Engineer: The target is a Rap1a immunity protein domain-containing protein from Alphaproteobacteria.

Target sequence: MAALAMTSASAASATNLNAGYVLDKMNNDQMVSYVSGVVEGLAYARFLKDRPSEDGMNCFYGWYDKLDKQGWTKMEAWFRRHEDKPVGVLLHVLIKKECGE

Starting antibody Fv, numbered sequentially along each chain: VH: EVHLLESGGNLVQPGGSLRLSCAASGFTFRLYAMSWVRQAPGKGLEWVSGVGGLIGLTDYADAVKGRFTITRDNSKNTLYLQMNSLRAEDTAIYYCAKMLFFLFLGWFKSWGQGTLVTVSS VL: DIQMTQSPSSLSASVGDRVTITCQASQDIYNWLAWYQQKPGKAPELRIYDASYLQTGVPSRFSGSGSGTDFTFTISSLQPEDIATYYCQQYASLPLTFGPGTKVDIK

Analyst: All structures and binding outcomes discussed here are computed predictions, not measurements.

Engineer: The first round makes heavy-chain Phe101Asp and Trp107Leu, both in CDR-H3. What happens?

Analyst: The pair is predicted to diminish binding sharply and is dropped. Heavy-chain Phe101 lies against the target's Tyr44, Phe47 and Met57, and Trp107 also meets that Phe47. The variant cannot be placed reliably. Putting a charge on this hydrophobic patch while removing aromatic rings is probably costly, though the two effects can't be separated.

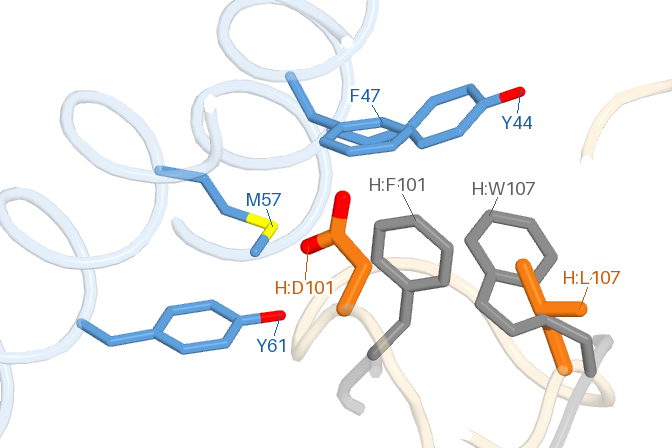
Heavy-chain Phe101Asp and Trp107Leu are laid onto the earlier pose near target Tyr44, Phe47, Met57 and Tyr61, with old side chains gray, new ones orange and target residues blue. Only one of the repeated predictions is pictured each time, with dashes for its possible hydrogen bonds; the description keeps to bonds found in a majority of the models.

Engineer: What about heavy-chain Leu31Ser and Tyr32Phe in CDR-H1, with Phe101Gly and Phe102Tyr in CDR-H3?

Analyst: Together they are predicted to boost binding, giving the best design so far. Ser31 keeps target Tyr61 but lets go of Asp65. Phe32, lacking a hydroxyl, trades a hydrogen bond to target Asn58 for contact with Met57. Gly101 only grazes target Tyr44, while Tyr102 leaves target Val39 and Tyr61 to lie against Glu40 and Tyr44. The pose shifts, and heavy-chain Leu54 gains target Val39, Glu40 and Tyr61. Shedding bulk may let the loops settle better, but no single mutation can take the credit.

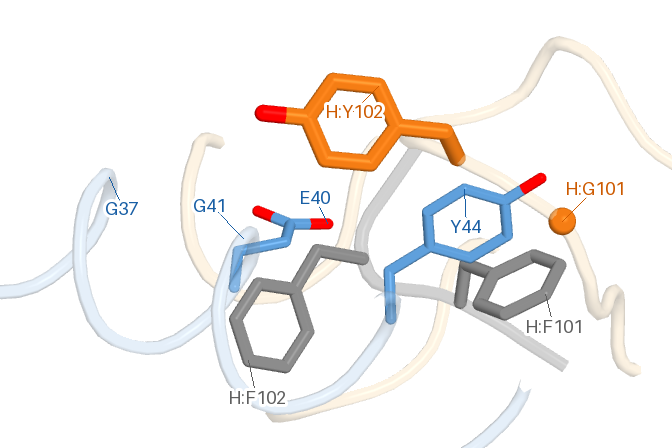
Heavy-chain Phe102Tyr and Phe101Gly appear near target Gly37, Glu40, Gly41 and Tyr44, with the old binder laid onto the new pose.

Engineer: And heavy-chain Phe32Asp with Leu54Phe, in CDR-H1 and CDR-H2?

Analyst: Predicted binding is greatly diminished, so neither stays. Phe32 covers target Met57 and Tyr61, and Leu54 fits among target Val39, Glu40, Tyr61 and Tyr64. No dependable pose emerges for the variant. Aspartate may suit that greasy surface poorly, or the rigid ring may not fit the leucine's space.

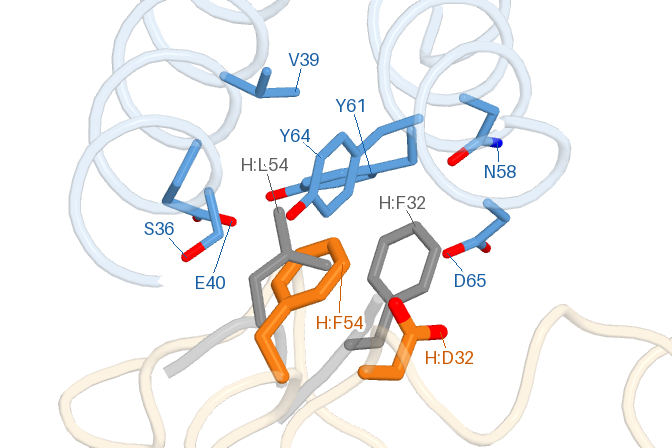
Heavy-chain Leu54Phe and Phe32Asp are shown with target Val39, Glu40, Asn58, Tyr61 and Tyr64.

Engineer: How do heavy-chain Ser31Leu, Gly101Phe and Tyr102Arg fare with light-chain Trp32Leu?

Analyst: They are predicted to diminish binding and are discarded. Leu31 and Phe101 recover their original contacts, and Arg102 forms a salt bridge with target Glu40 and a backbone hydrogen bond to Tyr61. Light-chain position 32 has no stable contact either way. However, heavy-chain Thr28, Phe32 and Leu54 lose target Asp65, Met57 and Val39, respectively. The added bulk may gain local contacts at its neighbours' expense.

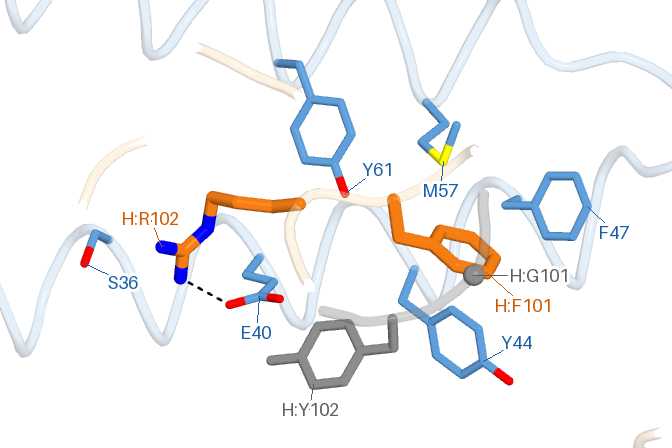
Heavy-chain Tyr102Arg and Gly101Phe appear near target Glu40, Tyr44, Phe47, Met57 and Tyr61, with the old binder laid onto the new pose.

Engineer: What comes of heavy-chain Leu103Arg in CDR-H3 plus light-chain Asn31Asp in CDR-L1?

Analyst: This pair is predicted to boost binding, and both carry forward. Leu103 hardly reaches target Glu40, whereas Arg103 forms a salt bridge with it. Heavy-chain Leu54 and Ile55 add backbone hydrogen bonds to the same glutamate. Heavy-chain Arg30 exchanges its salt bridge with target Asp68 for a hydrogen bond to the Tyr64 backbone. Light-chain position 31 makes no lasting contact, so the bonding around Glu40 is the likelier explanation, although this round doesn't isolate it.

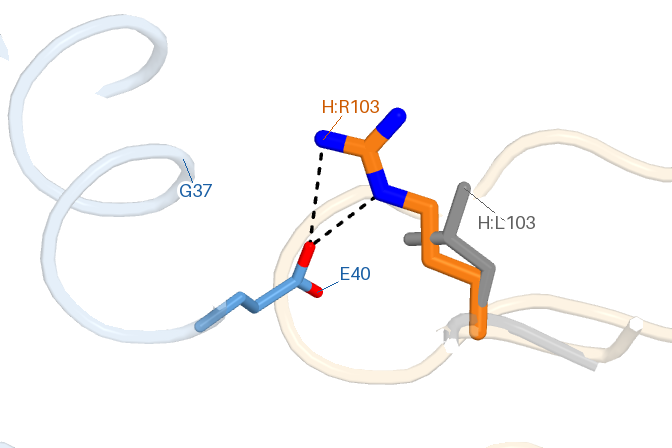
Heavy-chain Leu103Arg is shown beside target Gly37 and Glu40.

Engineer: What does heavy-chain Leu57Ile do in CDR-H2?

Analyst: Predicted binding is about the same, and leucine stays. Neither isomer steadily touches the target.

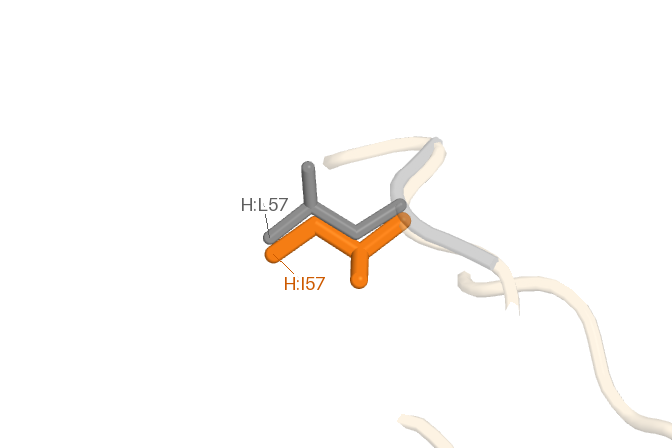
Heavy-chain Leu57Ile is shown with no target residue close enough to draw.

Engineer: And light-chain Tyr30Ser in CDR-L1?

Analyst: It leaves predicted binding essentially unchanged, so tyrosine remains. Neither the large ring nor the small serine engages the target consistently.

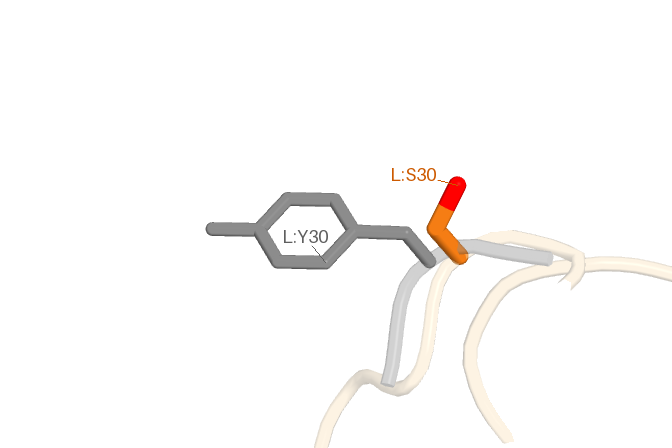
Light-chain Tyr30Ser is shown with no target residue within drawing range.

Engineer: The next round combines heavy-chain Ser31Leu, Phe32Ala, Tyr102Phe and Arg103Phe. How does it compare?

Analyst: It is predicted to diminish binding relative to the best design so far and is set aside. Leu31 reaches more of the target, but Ala32 loses target Met57 and Tyr61. Phe102 keeps only target Tyr44. Phe103 touches target Glu40 and makes a backbone hydrogen bond to it, but cannot form the salt bridge. The backbone bonds from heavy-chain Leu54 and Ile55 also disappear. Both the lost aromatic packing and the disrupted Glu40 network plausibly contribute.

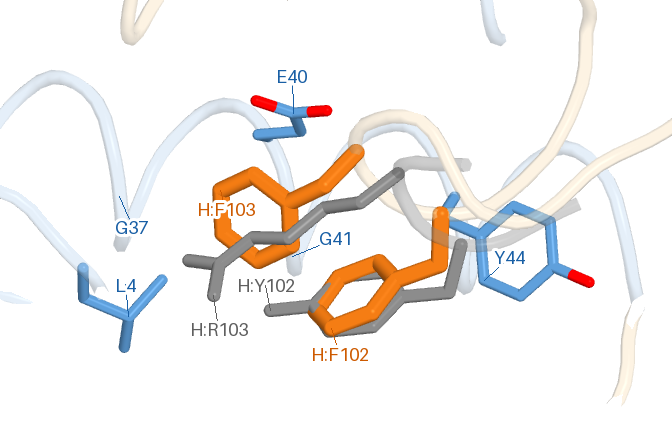
Heavy-chain Tyr102Phe and Arg103Phe are shown with target Gly37, Glu40, Gly41 and Tyr44.

Engineer: What about heavy-chain Thr28Leu in CDR-H1?

Analyst: That mutation is predicted to boost binding and is kept. Threonine rests against target Asp65, while leucine reaches target Tyr61. A longer nonpolar side chain on an aromatic ring seems the better match, even though heavy-chain Arg30 loses its hydrogen bond to the target's Tyr64 backbone.

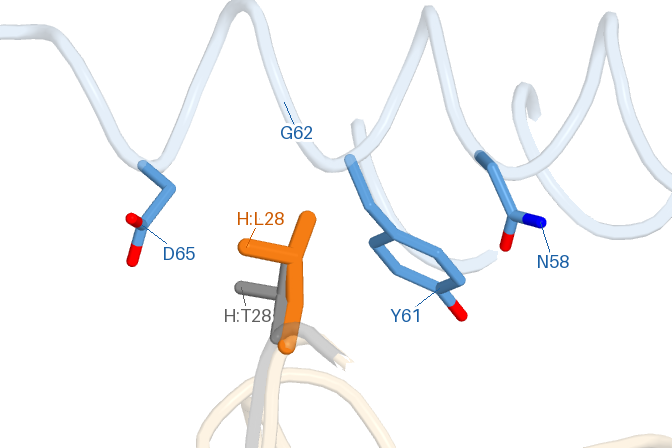
Heavy-chain Thr28Leu is shown with target Asn58, Tyr61, Gly62 and Asp65.

Engineer: And heavy-chain Leu54Arg in CDR-H2 with Leu100Tyr in CDR-H3?

Analyst: They are predicted to diminish binding severely, so both leucines stay. Leu54 fills a largely hydrophobic site beside target Glu40, and Leu100 leans on target Glu54 and Met57. The variant has no trustworthy pose, so a buried charge at 54 and crowding at 100 are only possible explanations.

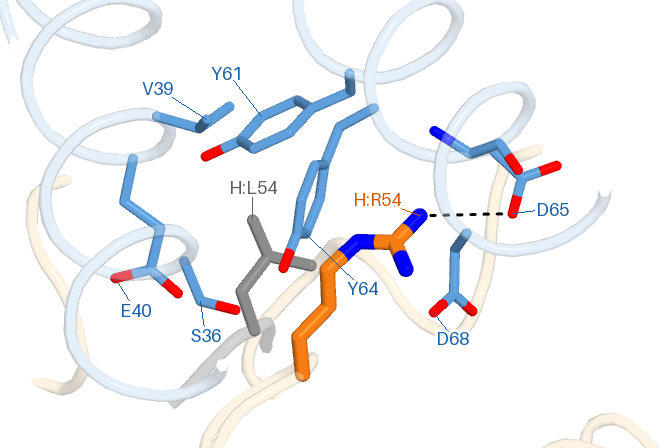
Heavy-chain Leu54Arg is shown with target Val39, Glu40, Tyr61, Tyr64 and Asp65.

Engineer: What happens with heavy-chain Trp107Arg alone?

Analyst: Modelled binding diminishes steeply, and tryptophan is retained. Its ring lies against target Phe47, and with arginine the complex is no longer confidently placed. As a single mutation, this suggests that the aromatic contact is an important anchor.

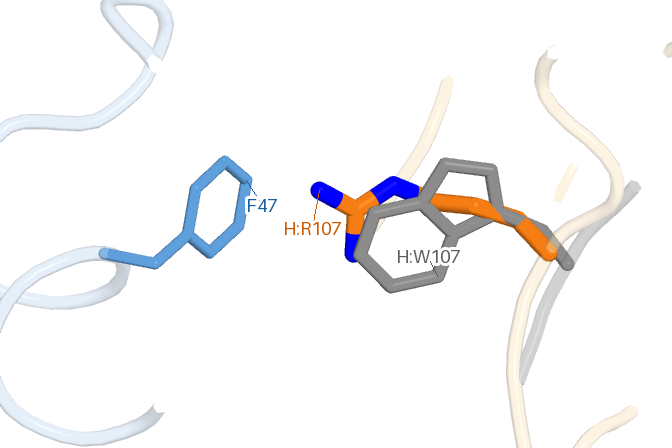
Heavy-chain Trp107Arg is laid onto the earlier pose beside target Phe47.

Engineer: How about heavy-chain Ile55Arg in CDR-H2?

Analyst: It is predicted to diminish binding greatly and isn't kept. Isoleucine lies along a target helix at Ser33, Ser36, Gly37 and Glu40. Arginine preserves the backbone hydrogen bond to Glu40 but none of that packing. The small helix residues probably offer a shallow surface that a compact, branched side chain covers better.

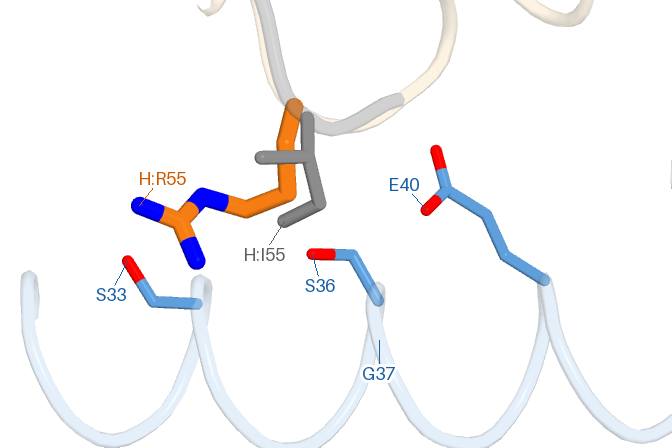
Heavy-chain Ile55Arg is shown with target Ser33, Ser36, Gly37 and Glu40.

Engineer: What follows from heavy-chain Leu28Thr, Ser31Leu, Gly101Phe and Tyr102Trp?

Analyst: The set is predicted to diminish binding by a wide margin, leaving the best design so far unchanged. Thr28 gives up target Tyr61, while Leu31 and Phe101 regain their starting contacts. Trp102 spreads across target Ser36, Val39, Glu40, Tyr61 and Tyr64, much of it the surface heavy-chain Leu54 uses. The pose shifts, Leu54 loses Val39 and its backbone bond to Glu40, and heavy-chain Phe32 loses target Met57. The loops may be competing for space.

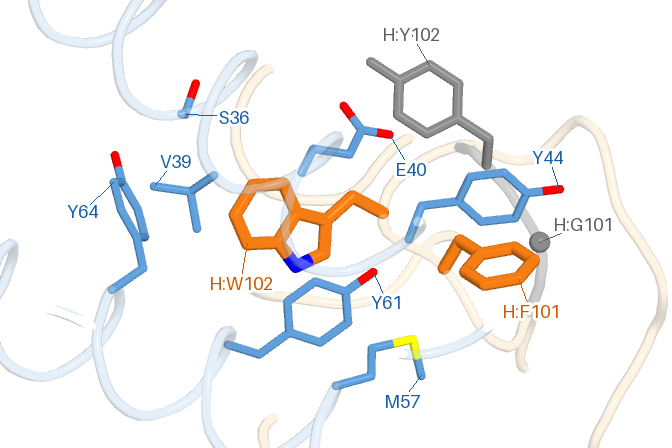
Heavy-chain Tyr102Trp and Gly101Phe appear near target Val39, Glu40, Tyr44, Met57 and Tyr61, with the old binder laid onto the new pose.

Engineer: And heavy-chain Gly53Arg in CDR-H2?

Analyst: Expected binding is strongly diminished, so glycine stays. Gly53 just brushes target Glu40, while arginine forms a salt bridge with it and touches target Tyr61. But neighbouring heavy-chain Leu54 loses its packing against target Val39 and Glu40, along with its backbone bond. The new charge pair apparently cannot repay that disruption.

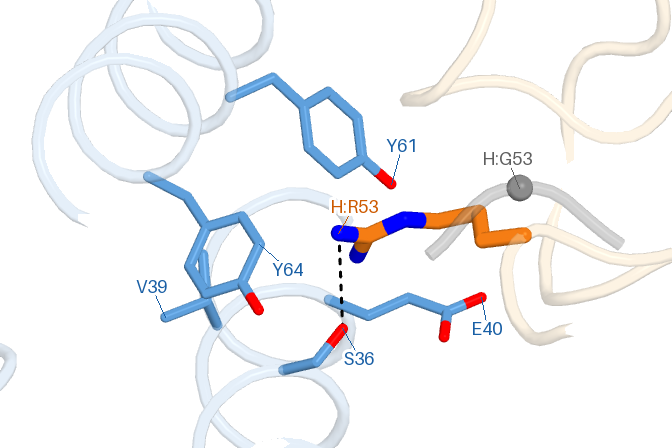
Heavy-chain Gly53Arg is shown with target Ser36, Val39, Glu40, Tyr61 and Tyr64.

Engineer: What does heavy-chain Arg30Tyr do in CDR-H1?

Analyst: It is predicted to diminish binding and is dropped. Arginine forms a salt bridge with target Asp65, which the neutral tyrosine scarcely contacts. Losing that charge pairing is the likely cost.

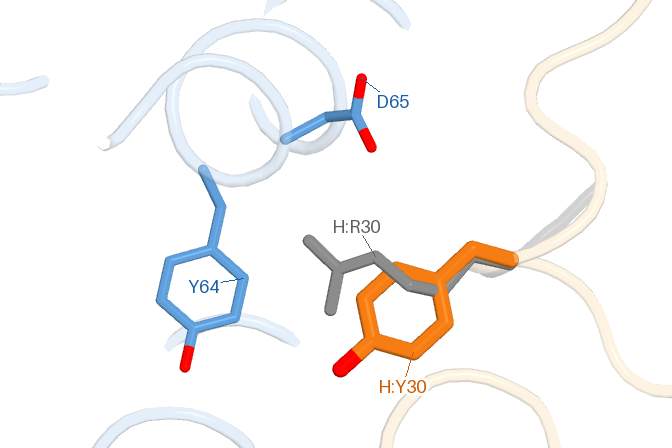
Heavy-chain Arg30Tyr is shown beside target Tyr64 and Asp65.

Engineer: How do heavy-chain Arg30Pro, Ser31Asn, Trp107Val and Lys109Leu fare together?

Analyst: They are predicted to diminish binding heavily, and none carries forward. Arg30 and Lys109 form salt bridges with target Asp65 and Glu54, while Ser31 and Trp107 touch target Tyr61 and Phe47. The variant yields no reliable arrangement. Removing both charge pairs and the aromatic anchor could explain that, but each one's share is unknown.

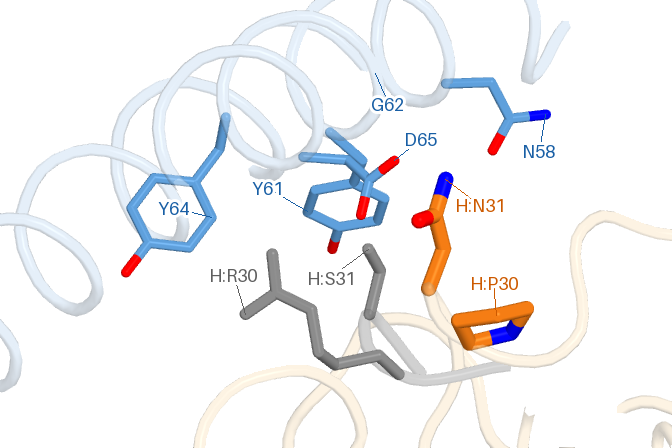
Heavy-chain Ser31Asn and Arg30Pro are shown with target Asn58, Tyr61, Tyr64 and Asp65.

Engineer: And heavy-chain Phe104Leu in CDR-H3?

Analyst: It is predicted to boost binding and joins the best design so far. Neither side chain holds a steady contact with the target, so the contacts don't explain the gain.

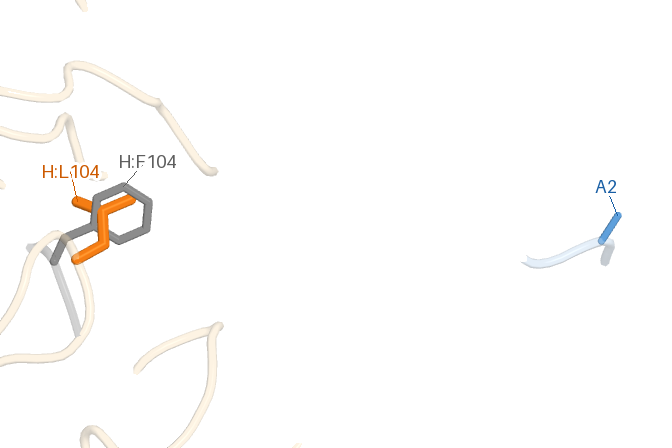
Heavy-chain Phe104Leu is shown with target Ala2.

Engineer: Which design is best overall?

Analyst: The one from that round, whose predicted binding is far better than the starting design's. It carries heavy-chain Thr28Leu, Leu31Ser, Tyr32Phe, Phe101Gly, Phe102Tyr, Leu103Arg and Phe104Leu, plus light-chain Asn31Asp.

Its sequence is: VH: EVHLLESGGNLVQPGGSLRLSCAASGFLFRSFAMSWVRQAPGKGLEWVSGVGGLIGLTDYADAVKGRFTITRDNSKNTLYLQMNSLRAEDTAIYYCAKMLGYRLLGWFKSWGQGTLVTVSS VL: DIQMTQSPSSLSASVGDRVTITCQASQDIYDWLAWYQQKPGKAPELRIYDASYLQTGVPSRFSGSGSGTDFTFTISSLQPEDIATYYCQQYASLPLTFGPGTKVDIK

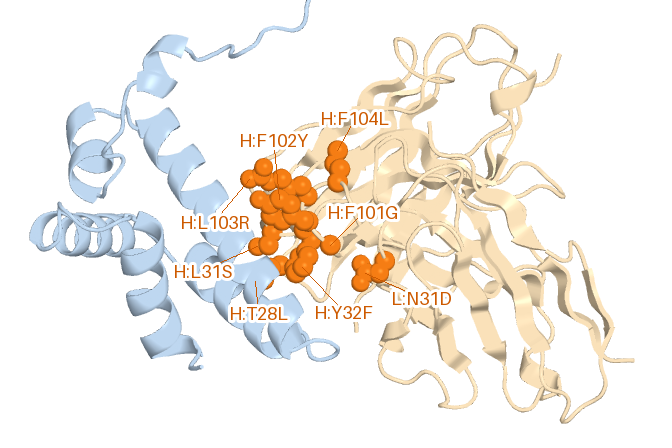
The final complex shows the target in pale blue and the binder in pale orange, with side chains that differ from the start as orange spheres.

Engineer: What does this target want from a binder?

Analyst: The predictions favor nonpolar side chains fitted closely to its helices. Heavy-chain Leu28 and Phe32 cover target Tyr61, Leu54 sits among target Val39, Tyr61 and Tyr64, and Ile55 covers target Ser36 and Gly37. In CDR-H3, Leu100, Tyr102 and Trp107 meet target Met57, Tyr44 and Phe47, respectively.

They also favor complementary charges around that packing. Heavy-chain Arg30, Arg103 and Lys109 pair with target Asp65, Glu40 and Glu54, and Glu40 also takes backbone hydrogen bonds from CDR-H2. Light-chain Asp50 pairs with target Arg51, flanked by light-chain Tyr49 and Tyr53, though no round tests those three. Small residues appear preferable at heavy-chain 31 and 101, on evidence from combined mutations only.

The predictions argue against arginine at heavy-chain 53, 55 or 107 and, less directly, against charges at 32, 54 or 101. They also disfavor added bulk that wins contacts of its own while loosening heavy-chain Leu54's hold on the target.